Interviewer: What surface does this minibinder cover?

Designer: It covers a patch of beta strands and adjoining loops on the ATP synthase epsilon chain of Tropheryma whipplei. All the structures and binding outcomes here are computed predictions, not measurements.

Interviewer: The target sequence is: MATFETKVVSAKSFSLTCSATLVVARTRAGEIGIMAGHEPLLAALVPGSVKIFDSVNSVRALKTGRGFLCMNNNVLEIVASDIEVDTLEQLHGA

The 92-residue starting binder, our initial parent sequence, is: SEEEEEREARAVKDQVVAILFRILRMLVEQAEESPRAREMLEEMLEELQAILEALYEDDDDKPERYERLEEKLERILEAIEDGDFEEALEIV

The predicted pose of the binder on its target:
């Protein structure tokens, strides 16, 4: 299954770099699914869920504030004011 | 170590700034020809200011870097309001 690099960063120093087969995000224009080879894309993120699927069908769910996503040259970059893991683990280091 | 964690956090913040300015450059390049890109650029500037404040929200001292970025954004906004997109790109 074809993959693309995904980089997710936030102003609060969240950082995740992974290889994805699909990313689903909610933009101002609606929900979008991004796959390898997607055309160049720039979109504004609305607060909501971003789901990142990898090649073994594992899913990472993130909750993001407002921000942007940019797809170019088979690399997806997501930048937002705040990003949290949408699971049990986001409280572990506090 | 605490020093290593602070360096990593700063590196992530630098990456955020780099991505935002790359997006800003793309939008300024399009704004001369597109009213839609101009609208998005205006939203981007407001969101970029909010994201910059979030970058340094927990610091007692605002880094000089942040002040320079805020000044740079004000200059870019002023150039765009004047319709001088070439100058805006030079600042970005």
């Amino acid at each position: 299954m074809a993959t693309f690099e995904t980089k997710v960063v936030s102003a609060k120093s969240f950082s995740l770099t992974c290889s994805a087969t699909l990313v689903v995000a909610r933009t101002r224009a609606g929900e979008i699914g991004i796959m390898a080879g997607h055309e160049p894309l720039l979109a504004a993120l609305v607060p909501g869920s971003v789901k990142i699927f990898d090649s073994v069908n594992s899913v990472r769910a993130l909750k993001t504030g407002r921000g942007f996503l940019c797809m170019n040259n088979n690399v997806l970059e997501i930048v937002a004011s705040d990003i949290e893991v949408d699971t049990l683990e986001q409280l572990h280091g506090a | 170590s605490e020093e290593e964690e602070e360096r990593e956090a700063r590196a992530v913040k630098d990456q955020v700034v780099a991505i935002l300015f790359r997006i800003l450059r793309m939008l300024v390049e399009q704004a001369e020809e597109s009213p839609r890109a101009r609208e998005m650029l205006e939203e981007m500037l407001e969101e970029l200011q909010a994201i910059l404040e979030a970058l340094y929200e927990d610091d007692d001292d605002k880094p000089e870097r942040y002040e320079r970025l805020e000044e740079k954004l004000e200059r870019i906004l002023e150039a765009i309001e004047d319709g001088d997109f070439e100058e805006a790109l030079e600042i970005v």

Could changing binder Glu47 to Leu weaken the interaction?

Designer: Yes, it likely weakens it greatly. On helix 2, Glu47 lies against target Arg66 and Phe68, forming a salt bridge with the arginine. The variant cannot be placed reliably, so a need for polarity here is only an inference.

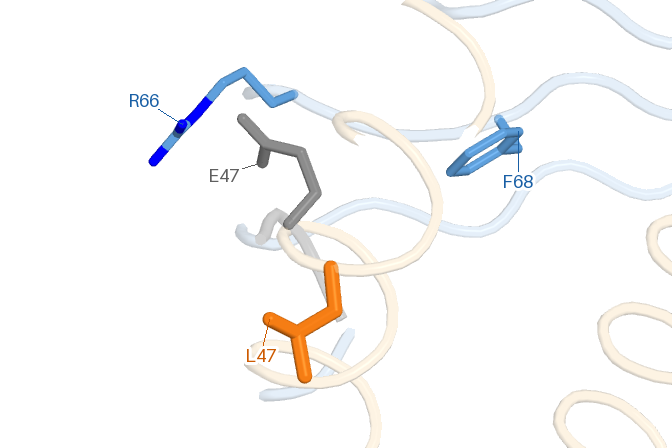
Glu47 to Leu beside target Arg66 and Phe68, with the old side chain gray, the new one orange and target residues blue. The close-ups each come from a single predicted structure, whose polar contacts are dashed; the text counts only contacts that most of the models share.

Interviewer: Do Ile23 to Val and Ala54 to Lys cost any binding?

Designer: No, predicted binding improves, and this becomes the parent sequence. Val23, on helix 1, still meets target Leu42 and Phe68. Lys54, on helix 2, rests against target Ala11, Lys12 and Ser81, which alanine only grazes. That reach may outweigh losses elsewhere, including binder Ala9's backbone hydrogen bond to target Ser13.

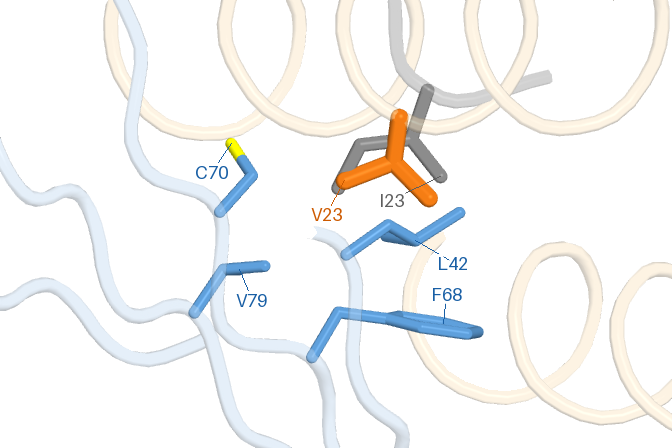
Ile23 to Val beside target Leu42, Phe68, Cys70 and Val79.

Interviewer: Will Val16 to Ile with Arg22 to Asp let the binder engage more strongly?

Designer: No, far less strongly in the prediction, which yields no reliable placement. In the parent sequence, Val16 touches target Val9 and Arg22 pairs with target Glu77. Aspartate might repel that glutamate, or isoleucine might crowd the interface.

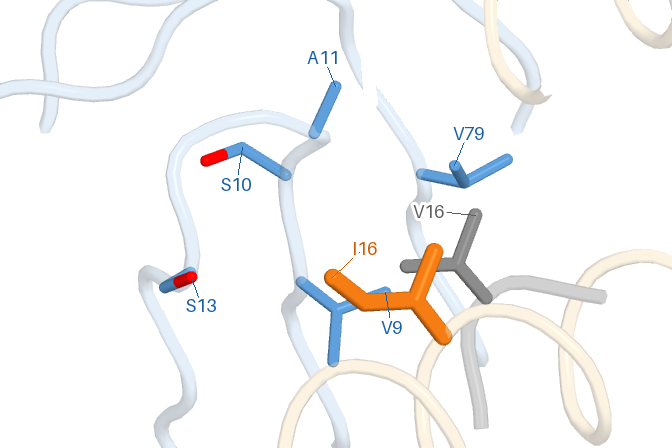
Val16 to Ile beside target Val9, Ser10 and Val79.

Interviewer: How would Glu74 to Asp change the interaction?

Designer: It likely wouldn't. Neither side chain keeps contact with the target from this position on helix 3.

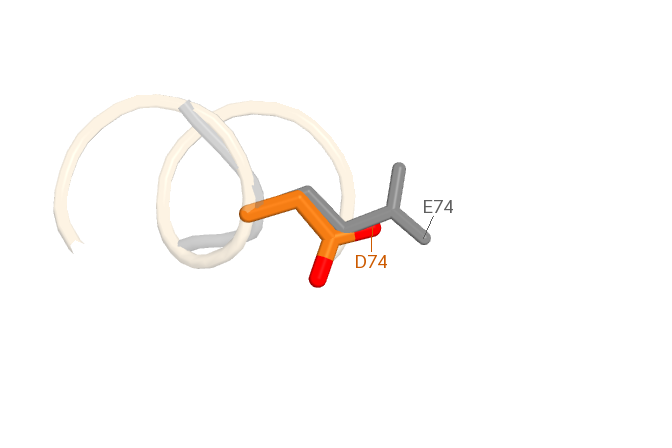
Glu74 to Asp, with no target residue close enough to draw.

Interviewer: Could Arg25 to His weaken the interaction?

Designer: Unlikely; it should strengthen it, and His25 joins the parent sequence. Neither residue steadily touches the target, so any effect seems indirect. Farther along helix 1, Met26, Leu27 and Gln30 gain contact with target Cys70, Phe68 and Leu42, respectively.

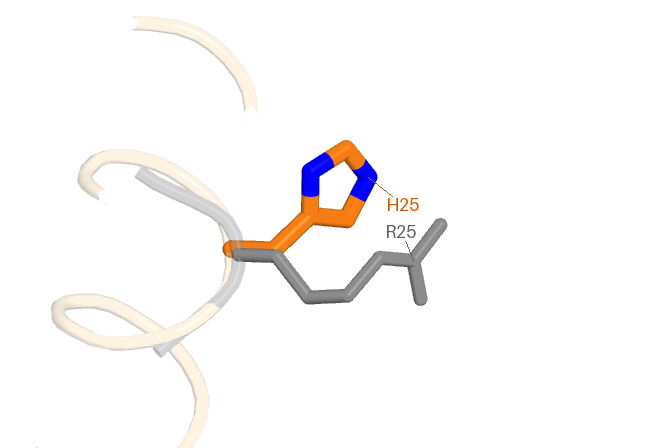
Arg25 to His, with no target residue close enough to draw.

Interviewer: Do Met40 to Gln and Glu43 to Lys cost anything?

Designer: No cost; predicted binding holds, and the parent sequence stays. Gln40 hydrogen-bonds to target Arg28, which methionine hardly reaches. However, Lys43 replaces a salt bridge to that arginine with a like charge, and binder Glu47 loses its bridge to target Arg66. These effects may cancel.

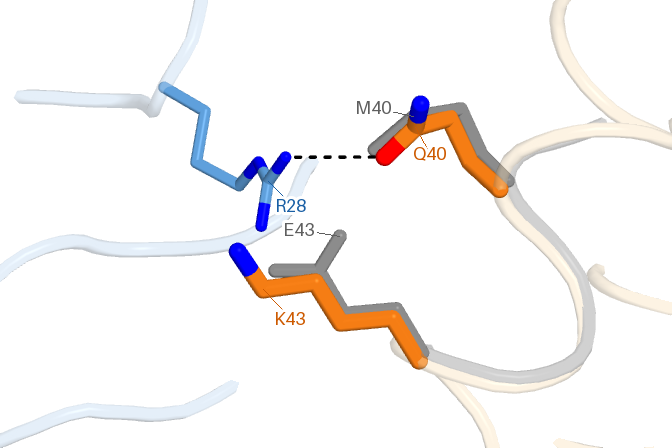
Met40 to Gln and Glu43 to Lys beside target Arg28.

Interviewer: Will Arg22 to Phe make the binder engage more strongly?

Designer: No, about as strongly, by prediction. The salt bridge to target Glu77 gives way to ring packing against target Cys70, while binder Met26 loses touch with target Cys70 and Asn72. The bridge appears replaceable.

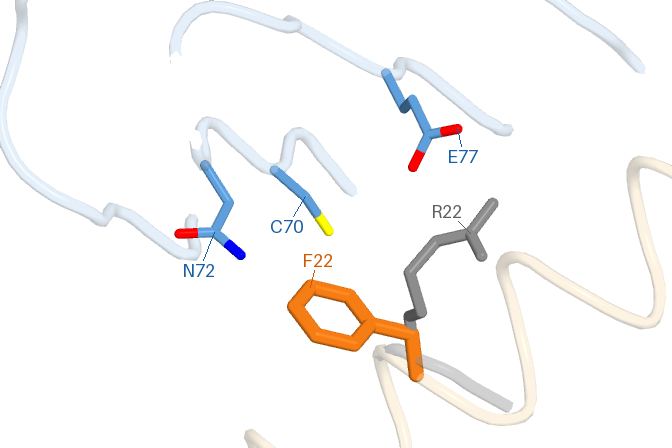
Arg22 to Phe beside target Cys70, Asn72 and Glu77.

Interviewer: How would Glu43 to Asp affect the interaction?

Designer: It is expected to stay similar. The shorter acid loses the salt bridge to target Arg28, suggesting that this pairing contributes little.

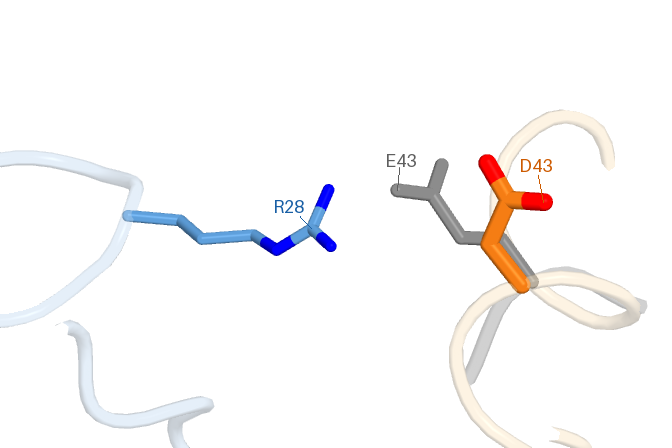
Glu43 to Asp beside target Arg28.

Interviewer: Could Val23 to Ile with Met44 to Gln weaken it?

Designer: Unlikely; it should stay similar. Either residue at 23 meets target Leu42 and Phe68. On helix 2, Gln44 keeps methionine's contact with target Phe68 but gives up target Arg28 and Ala44, so covering the ring may matter most.

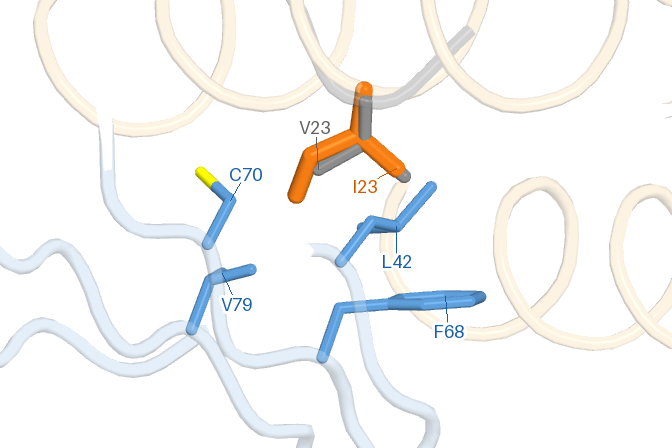
Val23 to Ile beside target Leu42, Phe68, Cys70 and Val79.

Interviewer: Does Lys54 to Arg cost any binding?

Designer: No, modelled binding holds. In the current parent sequence, Lys54 touches target Ser81 and forms a salt bridge with target Asp82. Arginine lies against target Ala11 instead, apparently an even trade.

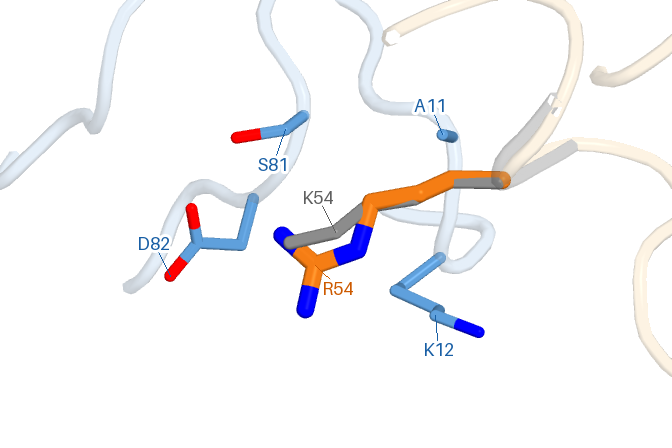
Lys54 to Arg beside target Ala11, Lys12, Ser81 and Asp82.

Interviewer: Will Gln15 to Met and Leu55 to Ala let it engage more strongly?

Designer: Yes, more strongly in the prediction, and both enter the parent sequence. Position 15 still touches target Val9, and position 55 target Ala11. Binder Val16 gains target Val79 and binder Lys54 regains target Ala11, although Glu47 loses its salt bridge. Methionine may suit the nonpolar valine, or alanine may let helix 2 settle closer, but neither change is isolated.

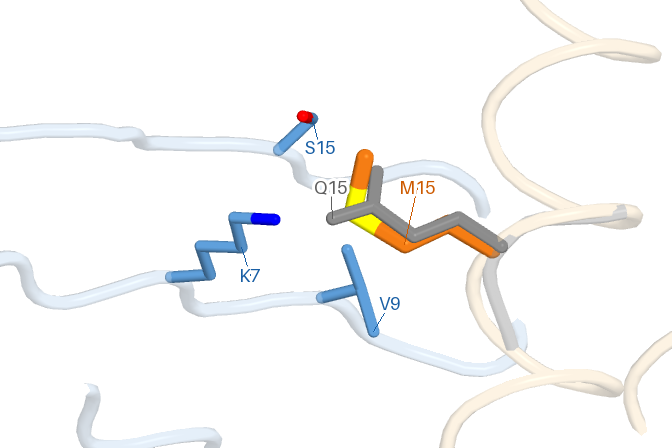
Gln15 to Met beside target Lys7, Val9 and Ser15.

Interviewer: How would Val23 to Phe with Ile51 to Trp change the interaction?

Designer: It is predicted to weaken greatly. Phe23 adds contact with target Leu69 and Cys70. On helix 2, Trp51 keeps target Ala80 but trades target Phe68 for Val79 and Ser81. Binder Leu27, Gln30 and Met44 all lose contacts, suggesting that the large rings prop the helices away.

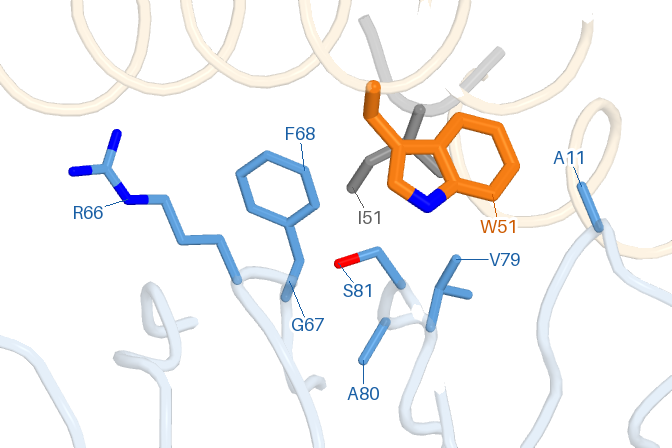
Ile51 to Trp beside target Phe68, Val79, Ala80 and Ser81.

Interviewer: Could Gln30 to Asn and Glu47 to Gln weaken it?

Designer: Unlikely; it should remain much the same. The shorter Asn30 only brushes target Leu42. Gln47 stays against target Arg66 and Phe68 and adds a hydrogen bond to target Gly67's backbone. Given the leucine variant, polarity may matter more than charge here.

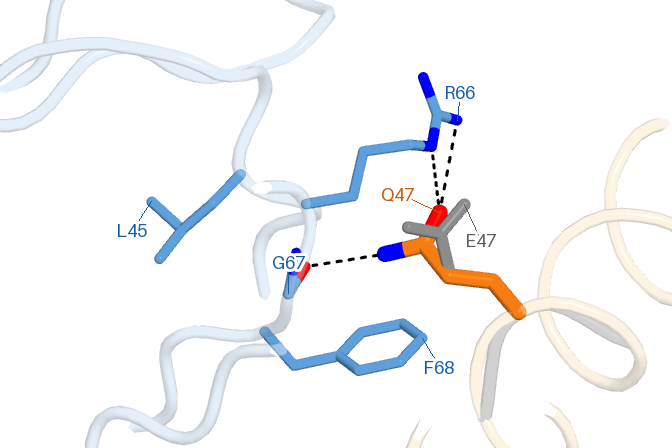
Glu47 to Gln beside target Arg66, Gly67 and Phe68.

Interviewer: Do Val12 to Ile and Met26 to Ala cost anything?

Designer: No, computed binding holds. Like valine, Ile12 touches target Val9, Ser13 and Ser15. Ala26 keeps target Leu42 but loses target Cys70 and Asn72, and Lys54's bridge to target Asp82 disappears. Those contacts seem dispensable in this combination.

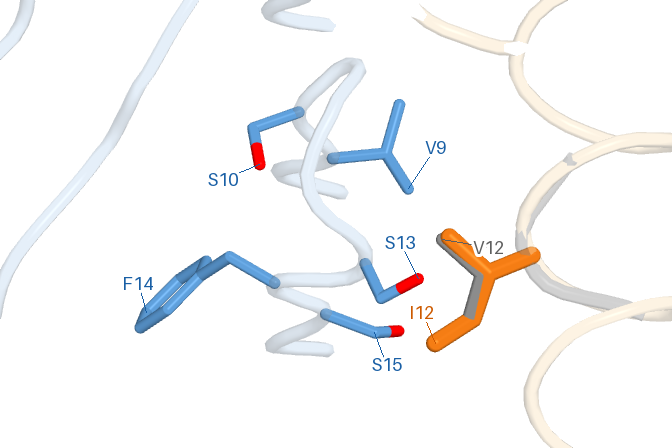
Val12 to Ile beside target Val9, Ser13 and Ser15.

Interviewer: Will Val23 to Ile alone make it engage more strongly?

Designer: No, about as strongly, by prediction. Both branched side chains fit against target Leu42 and Phe68, though Lys54 again loses its salt bridge. This hints that Ala54 to Lys drives the earlier paired gain, albeit in a different parent sequence.

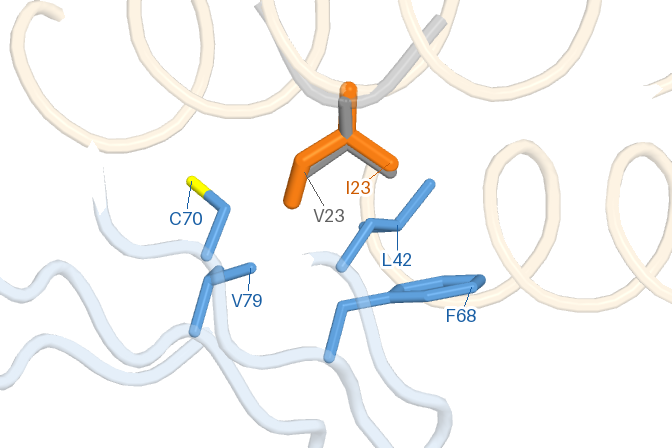
Val23 to Ile beside target Leu42, Phe68, Cys70 and Val79.

Interviewer: How would Leu27 to Asn change the interaction?

Designer: It would weaken it sharply, the prediction says. Leucine spans target Leu42 and Phe68, whereas asparagine reaches only the former, and other contacts shift on both helices. A polar amide probably covers this hydrophobic patch poorly.

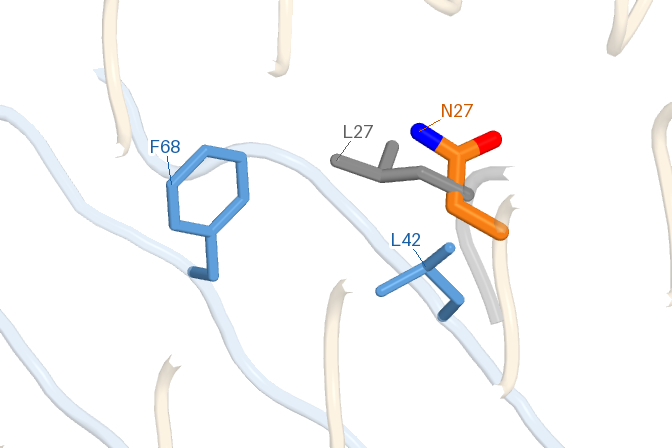
Leu27 to Asn beside target Leu42 and Phe68.

Interviewer: Could Ile51 to Tyr with Glu57 to Gln weaken it?

Designer: Yes, it likely does. Tyr51 touches more of the target and hydrogen-bonds to target Ala80's backbone, but binder Leu27 loses target Phe68, and binder Val12 loses target Val9 and Ser15. In the loop, Gln57 gives up the salt bridge to target Lys12. Either added bulk or lost charge could be responsible.

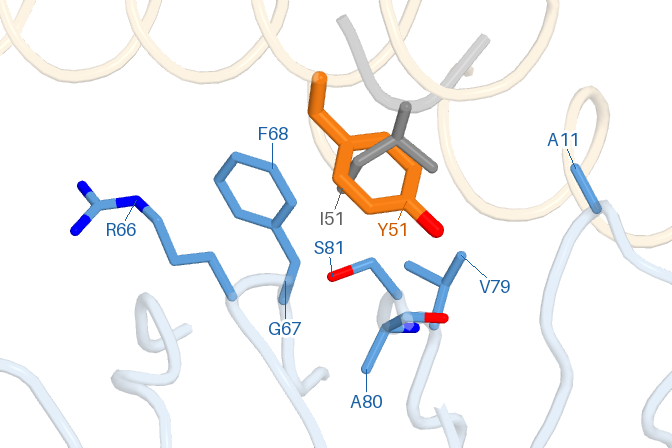
Ile51 to Tyr beside target Arg66, Gly67, Phe68, Val79 and Ala80.

Interviewer: Which design comes out best overall?

Designer: The one carrying Gln15 to Met, Ile23 to Val, Arg25 to His, Ala54 to Lys and Leu55 to Ala. Its predicted binding is far better than the starting binder's, and its interface is confidently modelled.

Its sequence is: SEEEEEREARAVKDMVVAILFRVLHMLVEQAEESPRAREMLEEMLEELQAILEKAYEDDDDKPERYERLEEKLERILEAIEDGDFEEALEIV

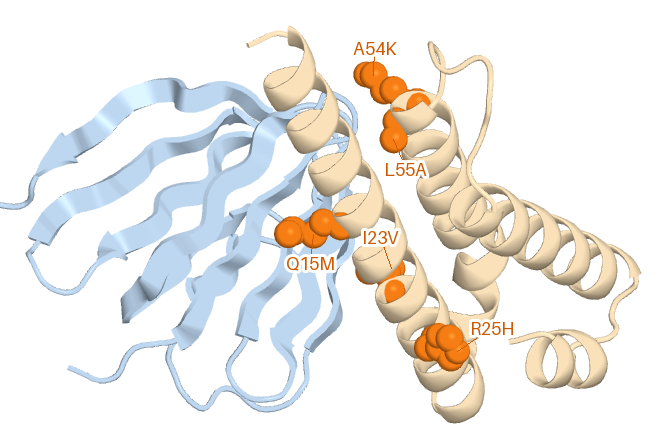
The final complex, with the target pale blue, the binder pale orange and side chains that differ from the start as orange spheres.

Interviewer: What does this target want from a binder?

Designer: The predictions favor two helices laying moderately sized hydrophobic side chains over its strands. Binder Val12, Met15, Val16, Ile19 and Leu20 cover the area around target Val9 and Val79. Binder Leu27 and either Val or Ile at 23 span target Leu42 and Phe68, while binder Met44, Leu48 and Ile51 also surround that ring.

Around this core, they favor Glu or Gln at 47 beside target Arg66, and Lys or Arg at 54 near the target's loops. His25 helps, apparently indirectly, and Met15 and Ala55 help as a pair. The salt bridges from binder positions 22 and 43 look optional, while Glu57 is safer kept.

They disfavor leucine at 47 and a small polar residue at 27. Less certainly, because these changes come paired, they disfavor aromatic rings at 23 and 51, and Ile16 combined with an acid at 22 facing target Glu77. Extra contacts at one position seem not to pay when they disturb the hydrophobic packing elsewhere.